# Side-chain edits in a minibinder against a bacterial 2OG-Fe(II) oxygenase

The target was a bacterial 2OG-Fe(II) oxygenase.

Target sequence: MKQMSLFDEPTAVLPVNYYPEFLTLTEADALYQHCQQLQWQQNQIRMLGKTMPVPRLECIYGDEGCDYLYSKSVLLKPLPWTSSLAQLRQRITDMTGYSFRIVIGNQYRSGQDSIGWHNDSEASMGFNPAIASISLGSMRKFQIKPIGSKSTDFWLEHGSLLVMHPGCQSTHLHQVPKTNKVVSTRINLTFRPHIGGKR

Starting binder sequence: SVPFENLSLDEIAAYFKSKGVKLKSIEPGYIYMEFLKPGEDPDSDDDDEDRDWVAIMVDADGNITVKMSDGPNINMDLVRALVEANQ

In silico complex, binder last:
Amino acid sequence: MKQMSLFDEPTAVLPVNYYPEFLTLTEADALYQHCQQLQWQQNQIRMLGKTMPVPRLECIYGDEGCDYLYSKSVLLKPLPWTSSLAQLRQRITDMTGYSFRIVIGNQYRSGQDSIGWHNDSEASMGFNPAIASISLGSMRKFQIKPIGSKSTDFWLEHGSLLVMHPGCQSTHLHQVPKTNKVVSTRINLTFRPHIGGKR
Amino acid sequence: SVPFENLSLDEIAAYFKSKGVKLKSIEPGYIYMEFLKPGEDPDSDDDDEDRDWVAIMVDADGNITVKMSDGPNINMDLVRALVEANQ
């Protein structure tokens, strides 16, 4: 099912744009194969007095020194851009006019991998960041909502681009919920600005 | 305070559910919950209700910010317990 129509049935207007065919199938398949070779890890967080693994694999690539403050005591250092990821970054910048310095990969290996409701509000992104998300592999339900309100479902297609415009992270939450359905791997590449790091 | 460190995530979620709270997210530096309205079926579809909510944010320095709705259904004892567990 495609994104909501802004013209036919006015509903909640979301601060996003969705480009279902941003990559051709050939480009998306090649990028997916490339992304399977990235340095995936299952990170740990400390919350509620507990250390626990996140229910997904993650990786980070980007400009030197653009560290991501993952949790109170955990700092993730980006690996250098691969050629494919740098080319993808430039293509997204050319379309949107937004600048990005890191990409965070999320891999959902099965229906039991997920990311809960959150916003992307790390101080390293500066004020009102734009976020660009590339989806690869299996479709998973992606949900976005104004905080405290009803969600909208998206089924982000292989090779698609979702742009969350400045302001979105201040007013909306998003998630990829768990599912008991048998699903194959989804990879997401989330491009973000960064105010620090070396030039 | 509640000894969350001795509970599994499923046990924590069940504890909050028993108190009329849907613990919707625990992510790096972010906890989000919604509070059931009086009489609401705790097993109902989450997507159809405007509920009271609380977001607890923990920054890289450990500073805690709490944002919440204005409504009457917020259980402040549980909010305080979560804040304390992340200090």

All structures and binding effects described here were computed, and none was measured.

## The binder's loops

Trial 1 evaluated D to T at position 47, and this binder was predicted to bind about as strongly as the starting design. D47, in a loop, had formed a hydrogen bond with the target's S151, whereas threonine found no steady partner. Elsewhere, the binder's Y30 settled against target N119. The bond to S151 seemed dispensable, as exposed hydrogen bonds often are when water can replace them. The starting design was kept.

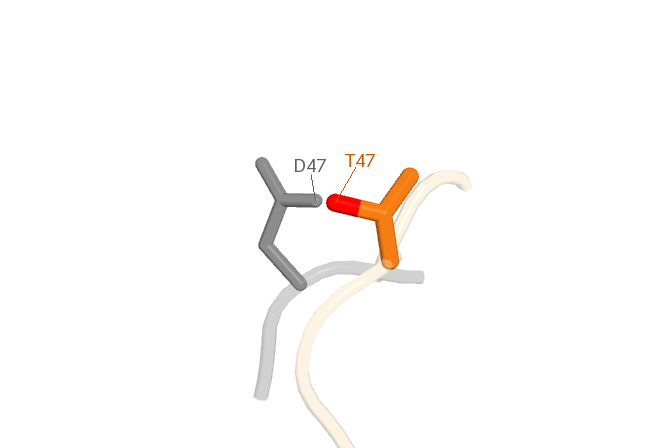
D to T at position 47, with the old binder laid onto the new pose, the old side chain gray and the new one orange; target residues, blue in these close-ups, are too distant to be drawn here. Each close-up shows one of several predicted models, with close polar atoms joined by dashes; the discussion ignores those that don't recur across predictions.

In trial 2, the variant with L to F at position 7 was compared with the starting design, and its predicted binding was judged equivalent. Both residues hydrogen-bonded to the target's K50 through the loop backbone, which probably explains why the side chain mattered so little. The contact between binder Y30 and target N119 appeared again. The edit was not kept.

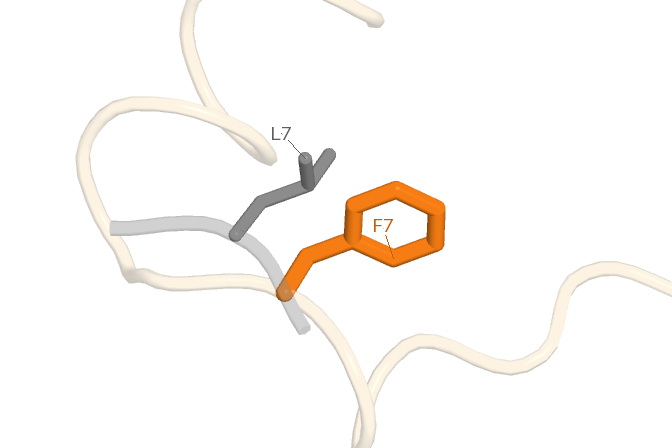
L to F at position 7, with no target residue near enough to be drawn.

In trial 3, D to V at position 50 strengthened the modelled binding. The aspartate had no lasting contact from its loop, while valine brushed the target's G148 and K150. Nearby, binder D48 came to rest against K150, and binder D47 lost its bond to target S151. Removing a charge from this very acidic loop may have let it sit more comfortably, although such light contacts leave the cause uncertain. This became the best design so far.

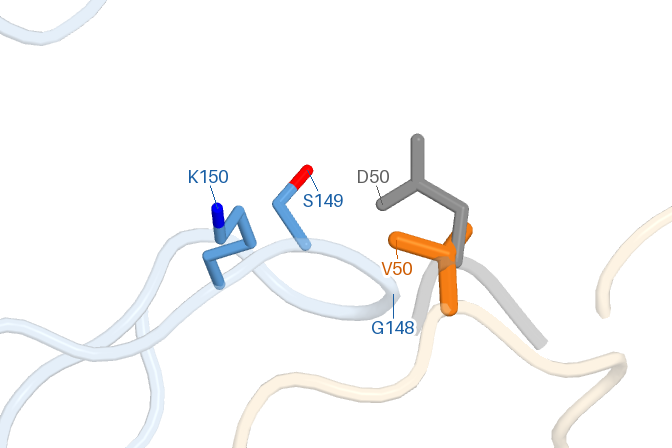
D to V at position 50, beside target G148, S149 and K150.

## The strands facing target H118 and I147

Trial 4 tested Y to Q at position 30, and the binder was predicted to bind more strongly than the best design so far. On the second strand, tyrosine had lain against the target's H118 and L173. Glutamine gave up L173, kept H118, and hydrogen-bonded to both the backbone and the side chain of target N119. Binder E27 also gained contact with H118, and binder V50 with target K150. A flexible amide, able to donate and accept hydrogen bonds, apparently suited this polar loop better than a ring did. The edit was carried forward.

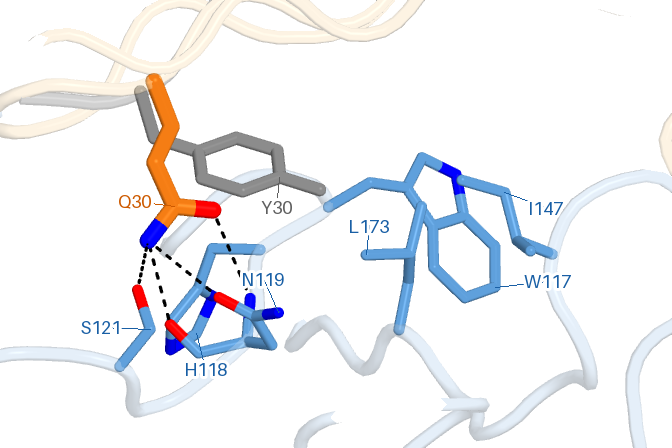
Y to Q at position 30, among target W117, H118, N119, S121, I147 and L173.

The trial 5 variant, Q to T at position 30, was judged far worse in predicted binding than the best design so far. Threonine only grazed the target's M47, W117, H118 and N119, and the hydrogen bonds to N119 disappeared. Binder Y32 also lost contact with target I147. Polarity alone was evidently insufficient, and the short, branched side chain probably could not reach as glutamine did. Q30 stayed.

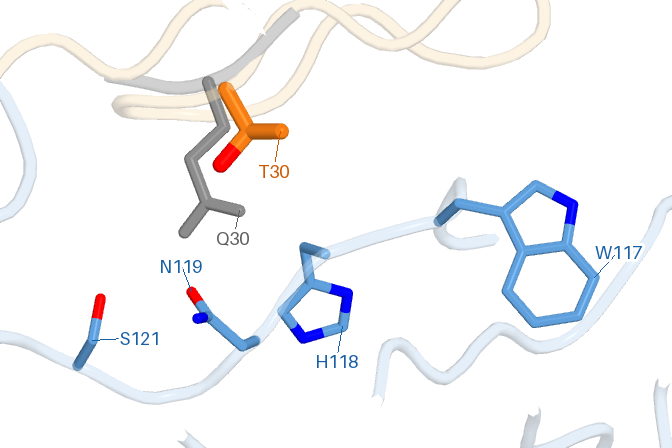
Q to T at position 30, with target W117, H118, N119 and S121.

In trial 6, E to D at position 27 greatly weakened the computed binding. From the first strand, glutamate had made a salt bridge with the target's R56, lain along I115, G116 and H118, and hydrogen-bonded to the backbone of G116. Aspartate retained only that hydrogen bond. Since the charge was unchanged, the likely cause was the missing methylene, which both extended the carboxylate toward R56 and supplied contact surface. E27 was retained.

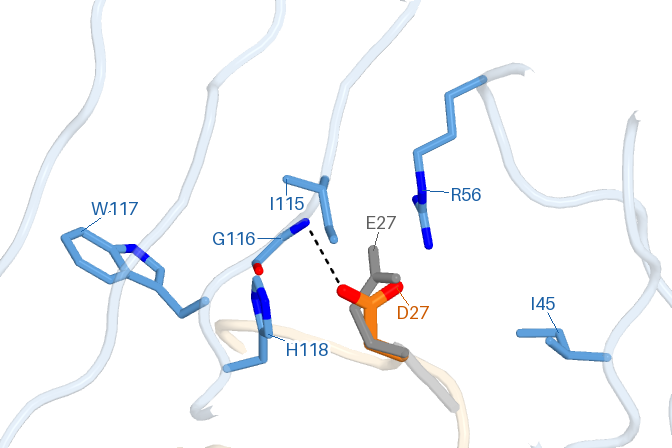
E to D at position 27, with target I45, R56 and I115 through H118.

Trial 7 evaluated W to I at position 53, giving a binder expected to bind far more weakly than the best design so far. The tryptophan, on the third strand, had covered the target's I147 and G148. Isoleucine reached only I147, and binder Y32 lost its own contact with that residue. A broad, flat ring can lie over the backbone exposed at a glycine, which a smaller aliphatic group presumably could not do. W53 stayed.

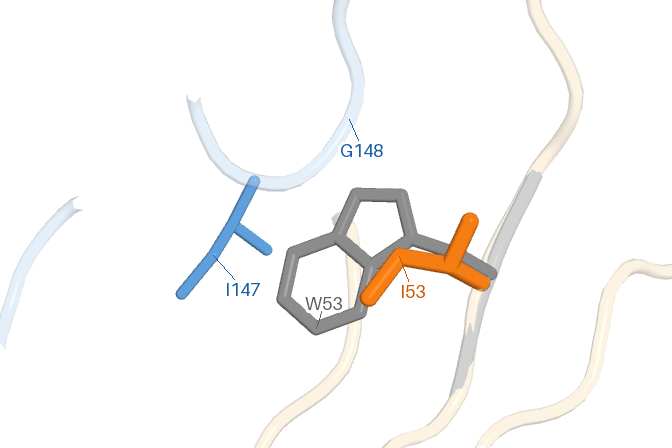
W to I at position 53, next to target I147 and G148.

## The sheet and the second helix

Trial 8 combined A to L at position 55 with L to V at position 82, and predicted binding was judged better than that of the best design so far. On the third strand, position 55 exchanged a glancing contact with target I147 for one with L173. In the second helix, valine sat against target L48, which leucine had only skimmed. Binder Y32 lost contact with I147, and binder N86 no longer rested against L48, though it kept its hydrogen bond to that backbone. The pair may have improved the hydrophobic fit, but neither edit was tried alone, so neither can take the credit. Both were carried forward.

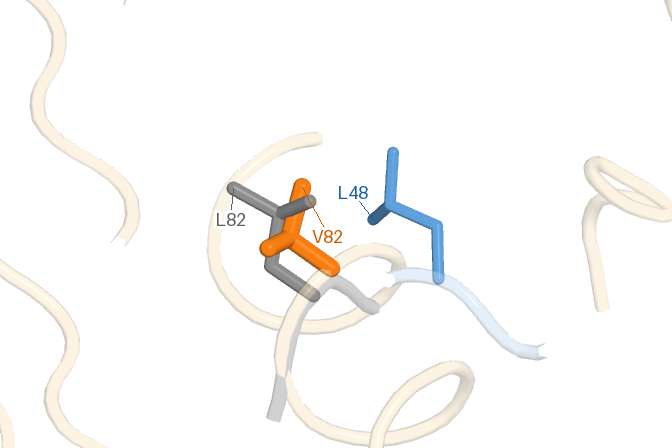
L to V at position 82, beside target L48.

In trial 9, K to Y at position 67 left the modelled binding essentially as it was. Neither side chain made steady contact with the target from this site on the fourth strand, so exchanging a charge for a ring presumably had little to act on. The edit was dropped.

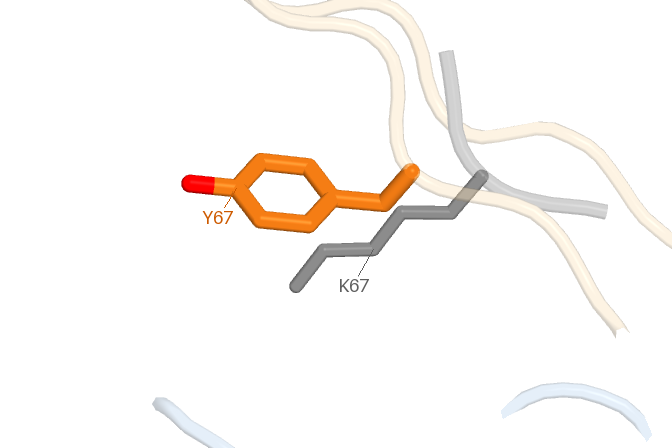
K to Y at position 67, with no target residue close enough to be drawn.

Trial 10 tested I to P at position 26, and this binder was predicted to bind more weakly than the best design so far. Proline preserved the contact with target M47, but its neighbour on the first strand, S25, lost its contacts with target G116 and W117, including a hydrogen bond to the W117 backbone. A new backbone bond from binder K24 to W117, and a contact between binder D48 and target K150, did not compensate. Proline restricts the backbone and lacks an amide hydrogen, so it may have distorted the strand. I26 stayed.

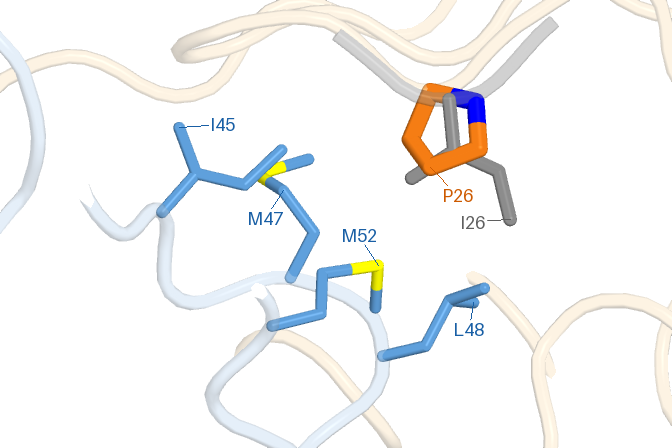
I to P at position 26, with target I45, M47, L48 and M52.

The trial 11 variant, I to L at position 31, was judged equivalent in computed binding to the best design so far. On the second strand, isoleucine had touched target M47 and L48, while leucine met only L48. Binder N86 replaced V82 against L48, and binder D48 reached target K150. The hydrophobic patch seemed to absorb this small change of shape. The edit was not kept.

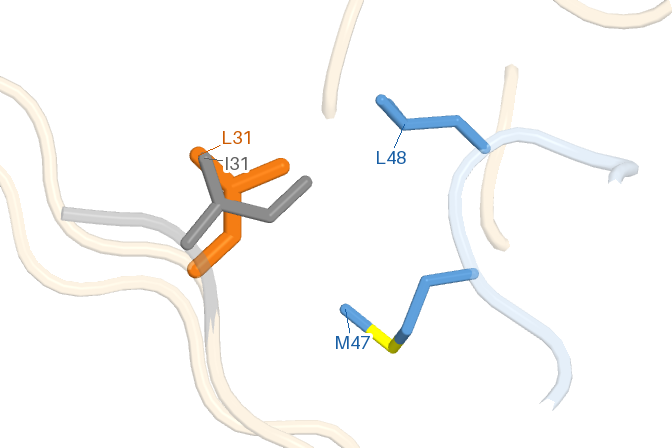
I to L at position 31, with target M47 and L48.

In trial 12, Y to F at position 32 left predicted binding about the same. Removing the hydroxyl cost this second-strand residue its hydrogen bond to target K145, but the ring stayed against W117, K145 and L173 and added I147. Binder D48 also bonded to target S151. Either the ring did most of the work or the new contacts offset the loss. Y32 was retained.

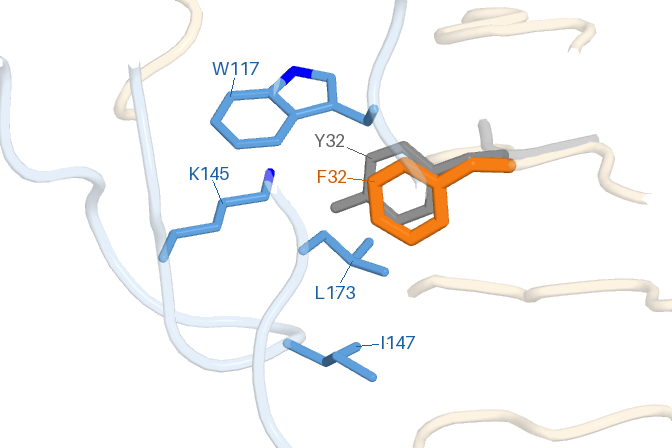
Y to F at position 32, among target W117, K145, I147 and L173.

Trial 13 evaluated M to E at position 57, and the binder was expected to bind about as strongly as the best design so far. Methionine, on the third strand, had no steady target contact. Glutamate came just within reach of target N119 and S121, while binder Y32 gained a hydrogen bond to the backbone of target G148. These additions apparently brought little net benefit, and the edit was dropped.

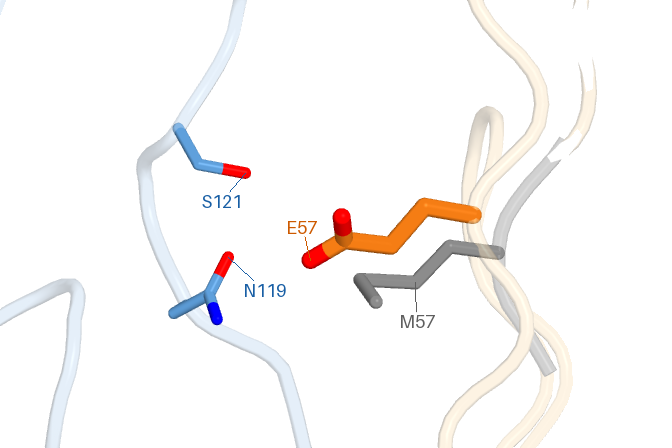
M to E at position 57, near target N119 and S121.

## Around target L48

In trial 14, the variant with F to I at position 4 was judged equivalent in modelled binding to the best design so far. Either side chain leaned on target L48 from the binder's N-terminal loop, suggesting that aromaticity was unnecessary there. The backbone of binder E5 gained a hydrogen bond to target K50, while binder V82 lost contact with L48. F4 stayed.

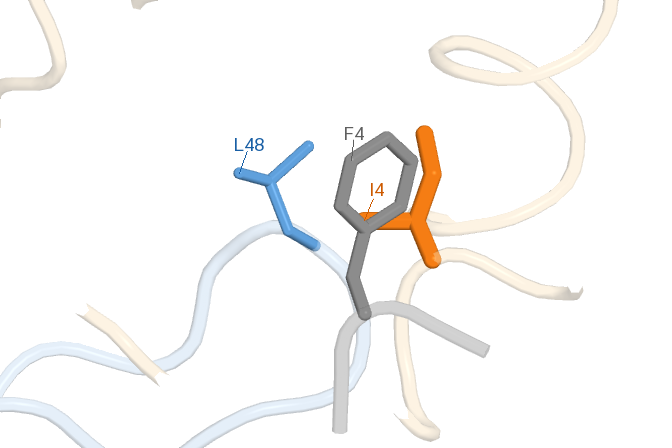
F to I at position 4, beside target L48.

In trial 15, V to F at position 82 weakened the predicted binding. Phenylalanine still met target L48 from the second helix, but binder I31 no longer did. New hydrogen bonds, from the binder's E5 backbone to target K50 and from binder Y32 to the target's G148 backbone, did not make up the difference. The large ring may have crowded the cluster around L48, a reading compatible with the earlier result for the pair that included L to V. V82 was retained.

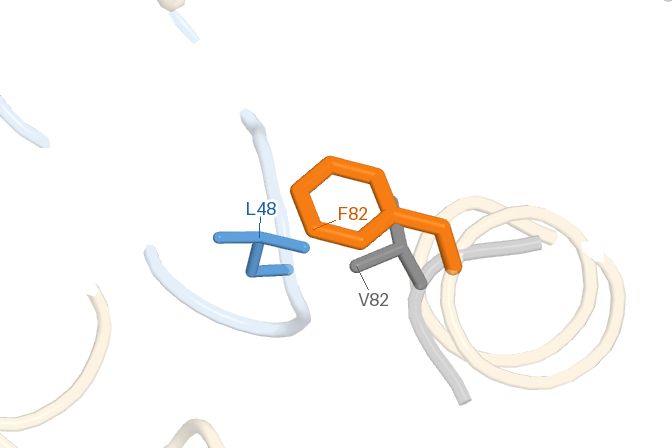
V to F at position 82, beside target L48.

## The interface as a whole

The best design overall came from trial 8 and was predicted to bind far better than the start. It carried Y to Q at position 30, D to V at position 50, A to L at position 55 and L to V at position 82, and its interface was modelled with confidence.

Final binder sequence: SVPFENLSLDEIAAYFKSKGVKLKSIEPGQIYMEFLKPGEDPDSDDDDEVRDWVLIMVDADGNITVKMSDGPNINMDLVRAVVEANQ

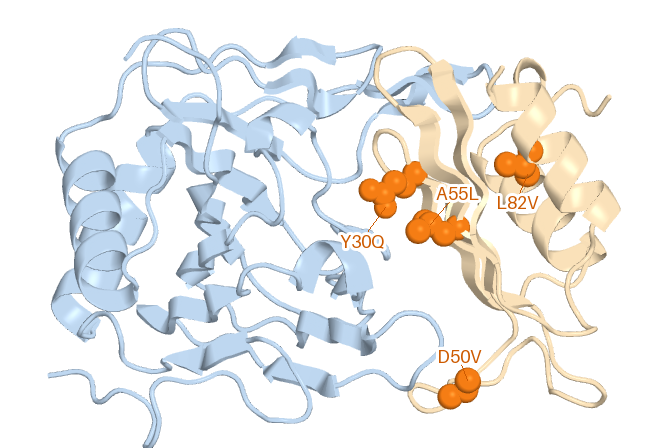
The whole final complex, with the target pale blue, the binder pale orange and the side chains that differ from the start as orange spheres.

Against this target, the predictions favored long polar side chains along the target's loop from I115 to S121: glutamate at binder position 27, which also reached target R56, and glutamine at 30, bonded to N119 and, in the final model, S121. They favored tryptophan at 53 over target I147 and G148, accepted tyrosine or phenylalanine at 32, and preferred valine to aspartate at 50. Target L48 was surrounded by hydrophobic binder residues, with some latitude at 4 and 31, and valine at 82 was favored together with leucine at 55. The edits at 7, 47, 57 and 67 made little difference. The changes to avoid, by these predictions, were shorter side chains at 27, 30 or 53, proline in the strand at 26, and a bulky ring at 82.